Designing a minibinder against a DinB superfamily protein

The target was a DinB superfamily protein from a Chloroflexota bacterium, or possibly one domain of it. Its binding site was a mostly helical surface, edged by loops, where hydrophobic patches lay beside charged residues.

Target sequence: MSMSLLQFFIEQFQRLHADFDAVVEGLTPEQLHWRPSQGTNHIAFVIWHYARTEDNIVQFVLQRAPTVWMDEGWDKRLGLDSKTQGTSMTDEDAAALYLGSVQGFLPYMQKVWRHTEAYLSTLSDADLERLTLIRPQGERTVETILTENMLTHGFSHLGEIWVLRSLQQLQGAPF

Starting binder, 78 residues: SYRDLLARRFESSSGAPRDDPEFAARFDRAYERAKRIRNPERLVLIFEAMGGALALYRSGNPEYRRRARELARRAARL

Modelled complex:
């Protein structure tokens, strides 16, 4: 039985989400906020940035709905700036980002995952061809947004996390 | 298809630098490899390796840049 493109997307997002959860499992706040050198991101920045990006795309860009971040007050719960999501952030600001513990942040991340997977389950193949405005690229199909702005972006950030884990002598990348 | 989109669009905006020609060439070869891969599991590994290589390169640390070039070369063989 051949898999539809939409079912393929659902499976890949489920994998992406499971991998994000797995790469942070058991990390201490020190490991989460560790940087190998100036100019690098710590794992906390990477998971925060990607989760905020997926939240914004799925809720605001694709559905014109409030993000989970704002709707549930995660900025206040975590003591973080409500407006930033990492784009154009200076090295100093990225280094200073303090996310707290994995246990504190993981519930937000997992809510974003659940909303994404629920959204995908409502789509038809025709929906994938719909054009939507996304900055800074402009008009893109839903398919392109799911692929380029989310899946490839997310897997590249997982690669970044795997390297940061390896540099701390934690279990490293499968590559 | 999904494979074509993945292969085509490893982010130009992700800081793929041109000021290290060896890294850039290896990164481009990994990208060209990804275009030919049909197996989703291998595509994911290639993109993860490319993301890790960019992160190492961004450090500015000479040792990590050497490791970035190695990882980019390995990505082309995944």
């Amino acid at each position: 039985m051949s898999m539809s493109l939409l079912q393929f997307f659902i499976e890949q997002f489920q994998r992406l989400h499971a991998d994000f959860d797995a790469v942070v499992e058991g990390l201490t706040p020190e490991q989460l906020h560790w940087r190998p050198s100036q100019g690098t991101n710590h794992i906390a920045f990477v998971i925060w940035h990607y989760a905020r990006t997926e939240d914004n795309i799925v809720q605001f860009v694709l559905q014109r709905a409030p993000t989970v971040w704002m709707d549930e007050g995660w900025d206040k719960r975590l003591g973080l700036d409500s407006k930033t999501q990492g784009t154009s952030m200076t090295d100093e600001d990225a280094a200073a980002l303090y996310l707290g513990s994995v246990q504190g942040f993981l519930p937000y991340m997992q809510k974003v995952w659940r909303h994404t997977e629920a959204y995908l389950s409502t789509l038809s193949d025709a929906d994938l061809e719909r054009l939507t405005l996304i900055r800074p690229q402009g008009e893109r199909t839903v398919e392109t947004i799911l692929t380029e702005n989310m899946l490839t972006h997310g897997f590249s950030h997982l690669g970044e996390i795997w390297v940061l884990r390896s540099l701390q002598q934690l279990q490293g990348a499968p590559f | 298809s999904y494979r074509d989109l993945l292969a085509r669009r490893f982010e130009s905006s992700s800081g793929a630098p041109r000021d290290d020609p060896e890294f850039a060439a290896r990164f481009d070869r990994a990208y060209e490899r990804a275009k030919r891969i049909r197996n989703p599991e291998r595509l994911v590994l290639i993109f993860e390796a490319m993301g890790g290589a960019l992160a190492l390169y961004r450090s500015g640390n000479p040792e990590y840049r050497r490791r970035a070039r190695e990882l980019a070369r390995r990505a082309a063989r995944l």

At the outset, binder helix 3 lay across target F155, G159 and F175. Helix 1 sat against target F8 and the stretch from E143 to T152, while helix 4 reached target P36, L167 and F175. Each variant was built on the best design so far, the current lead, and compared with it. All structures and outcomes here were computed predictions, and real binding may differ.

1. The first swap was E48→M in helix 3. The glutamate had rested against target F155, G159 and F175, close to the like charge of target D19. The variant was a far better predicted binder and became the current lead. Methionine kept the packing and added target L158, although helix 1 lost some contact. The swap probably removed repulsion while giving a hydrophobic patch a suitable partner.

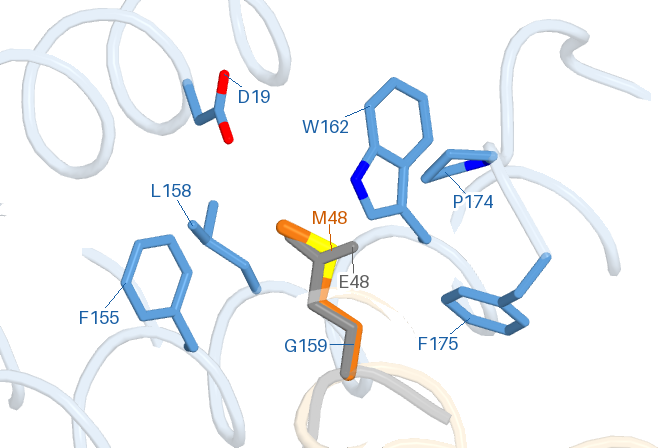
E48→M, with the old side chain in gray, the new in orange, and target residues including D19, F155, L158 and F175 in blue. Each close-up shows one of several predicted models, with close polar atoms joined by dashes; only those that persist from model to model count as bonds in the text.

2. At the binder's tail, L78→M replaced a leucine that only grazed target F175. The modelled interaction was essentially unchanged, and the swap was set aside. Methionine did settle against F175, but an extra contact from a potentially mobile chain end may have been worth little.

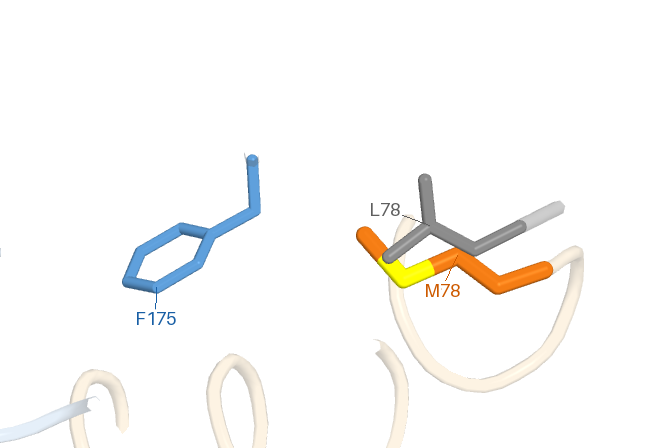
L78→M beside target F175.

3. G52→D changed a helix 3 glycine that lightly touched target S156, G159, E160 and V163. A large predicted loss followed, so glycine stayed. The binder could no longer be placed reliably. Most likely there was little room for a side chain, especially an acidic one beside target E160.

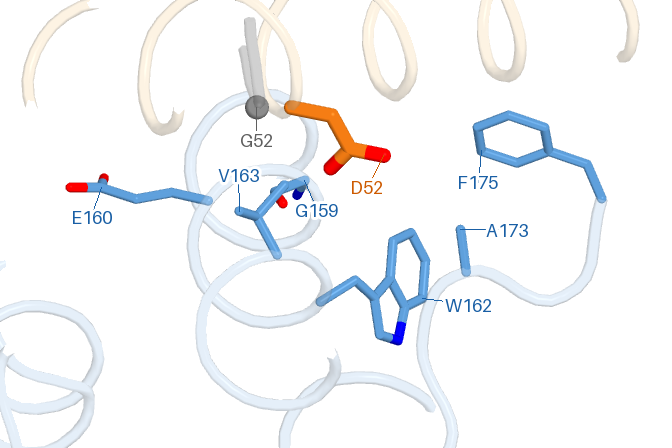
G52→D with target G159, E160, W162 and V163.

4. In helix 1, Y2→N removed a tyrosine that brushed target M3, L5 and F8. The modelled interaction got stronger, and this variant became the current lead. Asparagine made no consistent contact with the target, so the contacts left the gain unexplained.

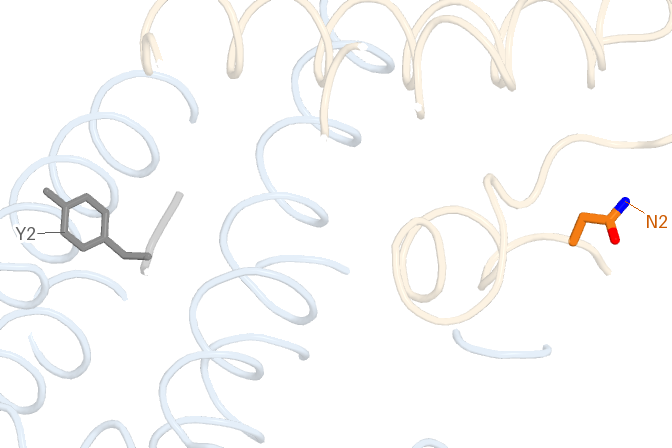
Y2→N, with the old binder overlaid on the new pose and no target residue near enough to draw.

5. This variant combined N2→H, S13→T and L45→Q. Binder N2 and S13, in helix 1, had no stable target partners, whereas L45, in helix 3, leaned on target P174. It was a far poorer predicted binder and was dropped. H2 and T13 found no lasting partners either, and Q45 merely skimmed target F175. Trading a hydrophobic contact for a polar amide was a plausible cause, but that swap was not tested alone.

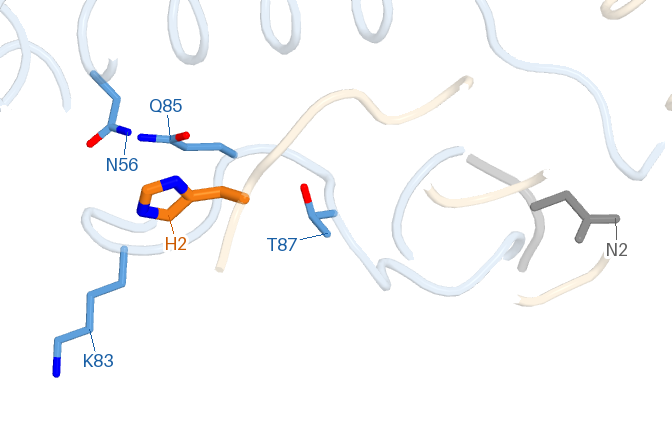
N2→H with target N56, K83, Q85 and T87, the old binder overlaid on the new pose.

6. V44→I enlarged a helix 3 residue lying against target R15 and F155. Predicted binding stayed about level, and the current lead stood. Isoleucine touched the same residues, suggesting that either branched hydrophobic side chain could serve.

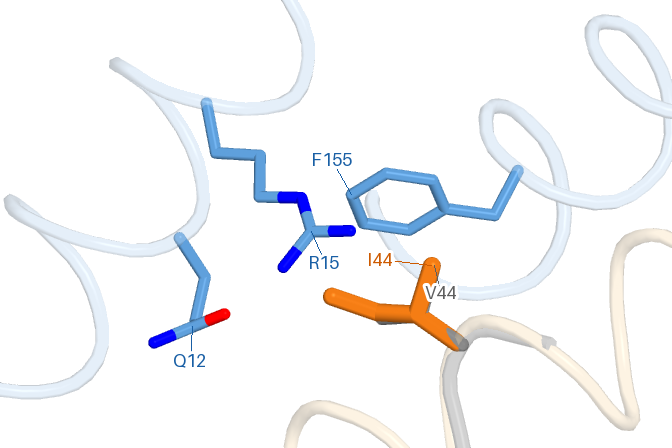
V44→I among target Q12, R15 and F155.

7. Near the start of helix 3, P40→I replaced a proline that contacted target F8. The result was a predicted loss, and proline was retained. Isoleucine reached target F8, F9 and T147, and the binder shifted. Binder R33 gained contacts with target M3 and S4, and binder R36 formed a salt bridge with target E143. Helix 3, however, lost its salt bridge and packing with target R15 and its contact with P174, which apparently outweighed the additions.

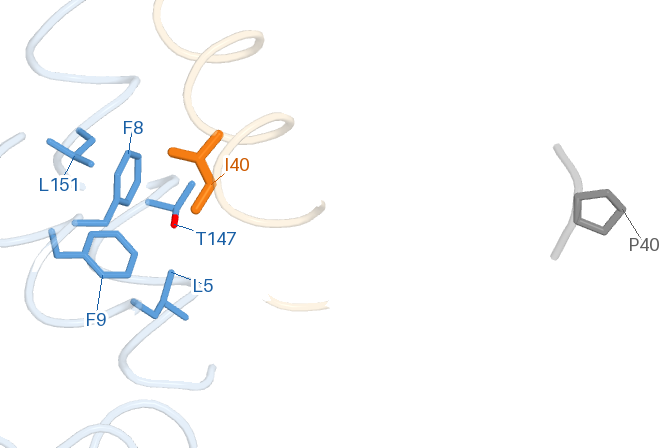
P40→I with target F8, F9 and T147, the old binder overlaid on the new pose.

8. S13→T was then tried alone, where serine had no regular target contact. There was no appreciable predicted gain or loss, so the swap was not adopted. Threonine also remained unengaged. Elsewhere, binder L6 met target F8 and the backbone of binder E11 hydrogen-bonded to target E148, without evident benefit.

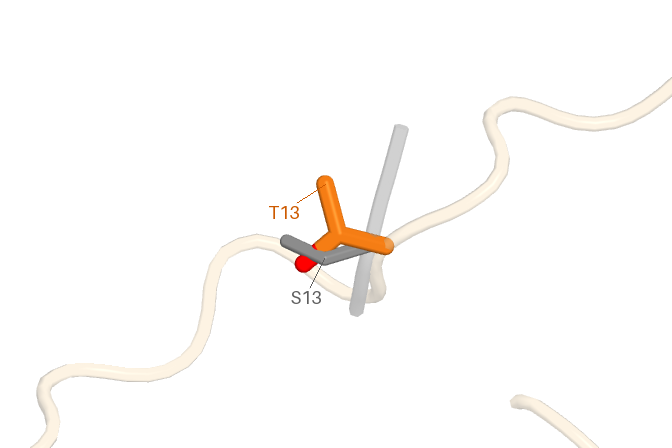
S13→T, with no target residue near enough to draw.

9. E11→S, M48→L and L71→W came together. Binder E11, in helix 1, had hydrogen-bonded to target Q137. M48 had covered target F155, L158, G159 and F175, and binder L71, in helix 4, had also touched F175. The modelled interaction got much weaker, and all three swaps were discarded. No dependable bound arrangement emerged. A lost hydrogen bond, leucine's branching or tryptophan's bulk could each have contributed.

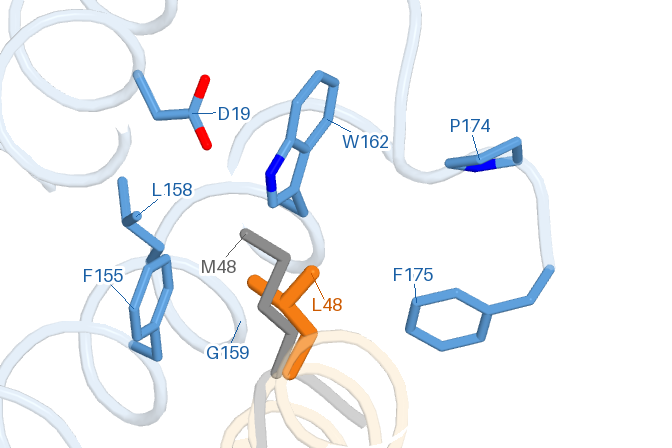
M48→L with target D19, F155, L158 and F175.

10. Another combination joined R3→L, S13→T and V44→I. In the current lead, R3 of helix 1 hydrogen-bonded to target N41 and lay against target F45 and A94. Binder S13 lacked a steady partner, and V44 touched target R15 and F155. This variant was a better predicted binder, and all three swaps were carried forward. Binder L3 now met target F8, as did N2 and L6, while binder P40 left it. T13 touched target E148 and hydrogen-bonded to target T152, I44 kept valine's partners, and binder R9 gained a salt bridge to target E143. Because S13→T and V44→I had each been neutral alone, leucine against the aromatic ring of F8 was the likeliest contributor, though the swaps may have worked jointly.

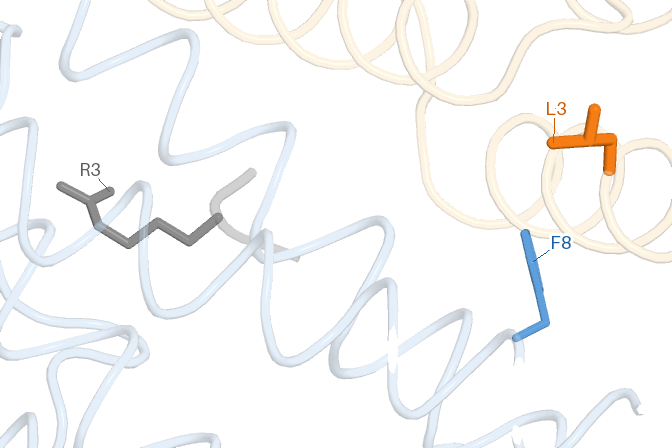
R3→L beside target F8, the old binder overlaid on the new pose.

11. P40→I was tried again in this new setting, where proline only brushed target Q12 and R15. The predicted loss was large, and the current lead held. Isoleucine contacted target F8 and T147, and again the binder moved. Helix 1 picked up target H153, S156 and H157, but binder N2 lost its hold on target M3, L5 and F8. Both attempts suggested that proline helped preserve a favorable placement.

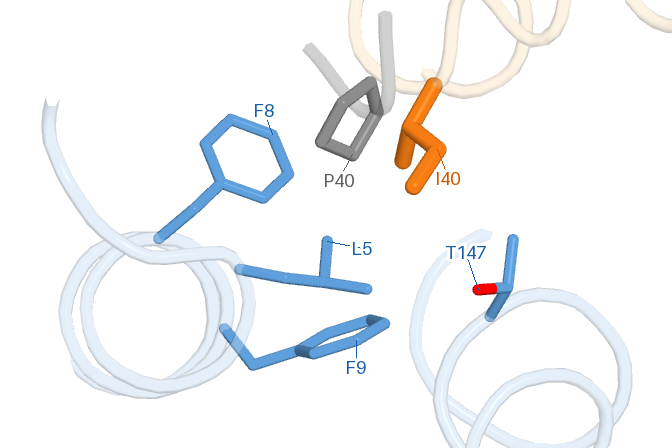
P40→I with target L5, F8, F9 and T147, the old binder overlaid on the new pose.

12. L5→F altered a helix 1 leucine that sat against the target's own L5 and E143. It gave a much poorer predicted binder and was not kept. Phenylalanine touched target E143 and T147 but no longer target L5. Binder P40 regained target F8, and binder R74 hydrogen-bonded to the backbone of target F175. The rigid ring may have fitted less well, though the contacts did not explain so large a loss.

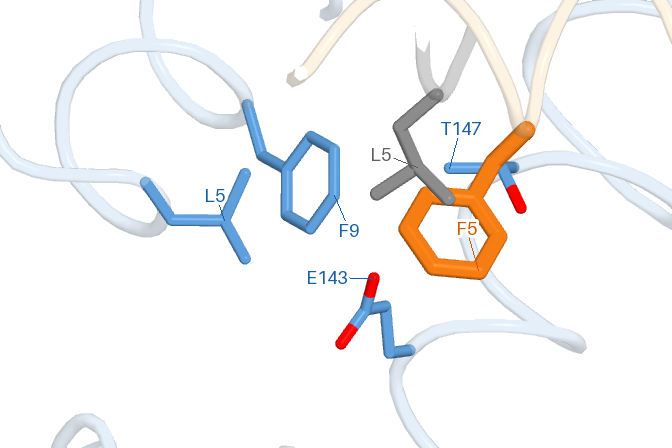
Binder L5→F among target L5, F9, E143 and T147.

13. M48→A shortened the helix 3 side chain spanning target F155, L158, G159 and F175. The modelled interaction got weaker, so methionine remained. Alanine reached only F175, implying that filling this patch mattered in addition to avoiding a negative charge.

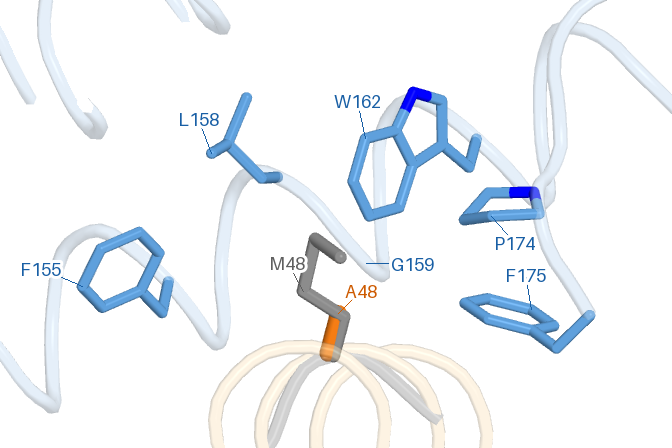
M48→A with target F155, L158, G159 and F175.

14. In helix 1, F10→L replaced a ring resting on target T152. This brought a large predicted loss, and phenylalanine was kept. Leucine still touched T152, so the contacts offered no clear explanation. Perhaps the larger ring covered that surface better or supported the binder's own fold.

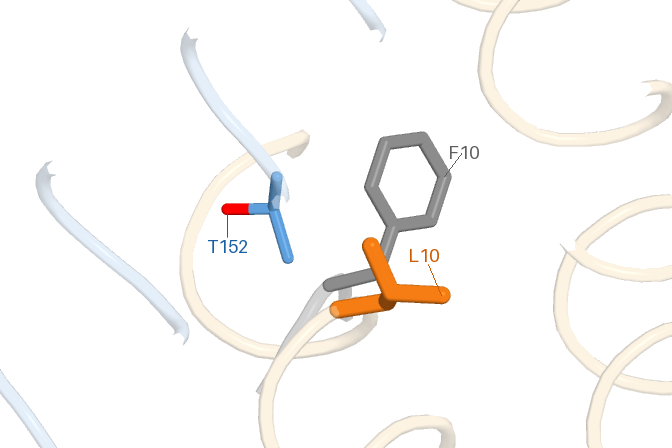
F10→L beside target T152.

15. N2→H changed an asparagine that by now hydrogen-bonded to the backbone of target M3 and lay against target L5 and F8. Predicted binding was much the same, and asparagine stayed. Histidine preserved those contacts, added a hydrogen bond to the backbone of target L5 and touched target S4. Either polar side chain seemed adequate.

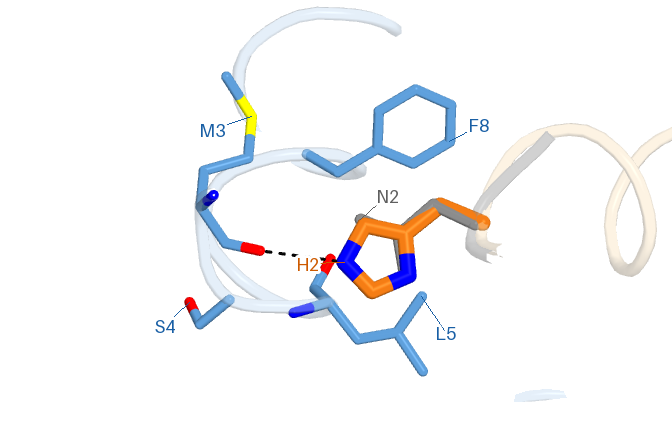
N2→H with target M3, S4, L5 and F8.

The best design overall was variant 10, carrying Y2→N, R3→L, S13→T, V44→I and E48→M. It was a far better predicted binder than the starting design, with a confidently modelled interface.

Final sequence: SNLDLLARRFESTSGAPRDDPEFAARFDRAYERAKRIRNPERLILIFMAMGGALALYRSGNPEYRRRARELARRAARL

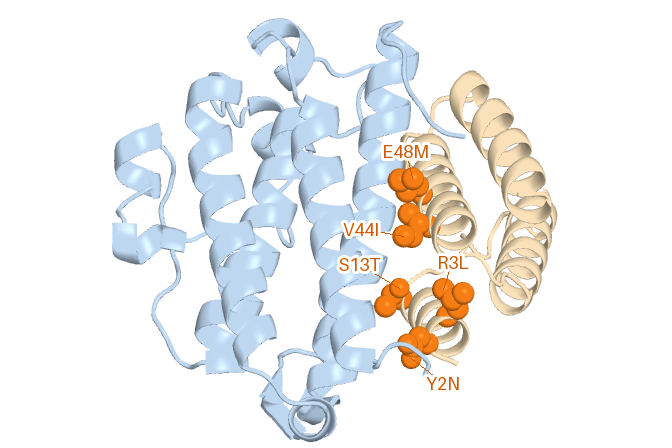
The final complex, with the target in pale blue, the binder in pale orange and side chains that differ from the start as orange spheres.

On binder helix 3, the predictions favored a long, flexible hydrophobic side chain at position 48, with methionine spanning target F155, L158, G159 and F175. Around it lay binder L45, F47, A49 and either valine or isoleucine at 44, while A55, L56, Y64 and L71 extended the interface. On helix 1, they favored leucine at 5, phenylalanine at 10 and a polar asparagine or histidine at 2. Leucine at 3, facing target F8, and threonine at 13, bonding to target T152, were favored as part of a combination, in which binder R9 paired with target E143.

The predictions argued against glutamate or alanine at 48, aspartate in place of the closely fitted G52, isoleucine in place of P40, a bulkier ring at 5 and the smaller leucine at 10. Extra contacts alone did not ensure a predicted gain, and side chains seemed to do best when their size and charge suited the surface they faced.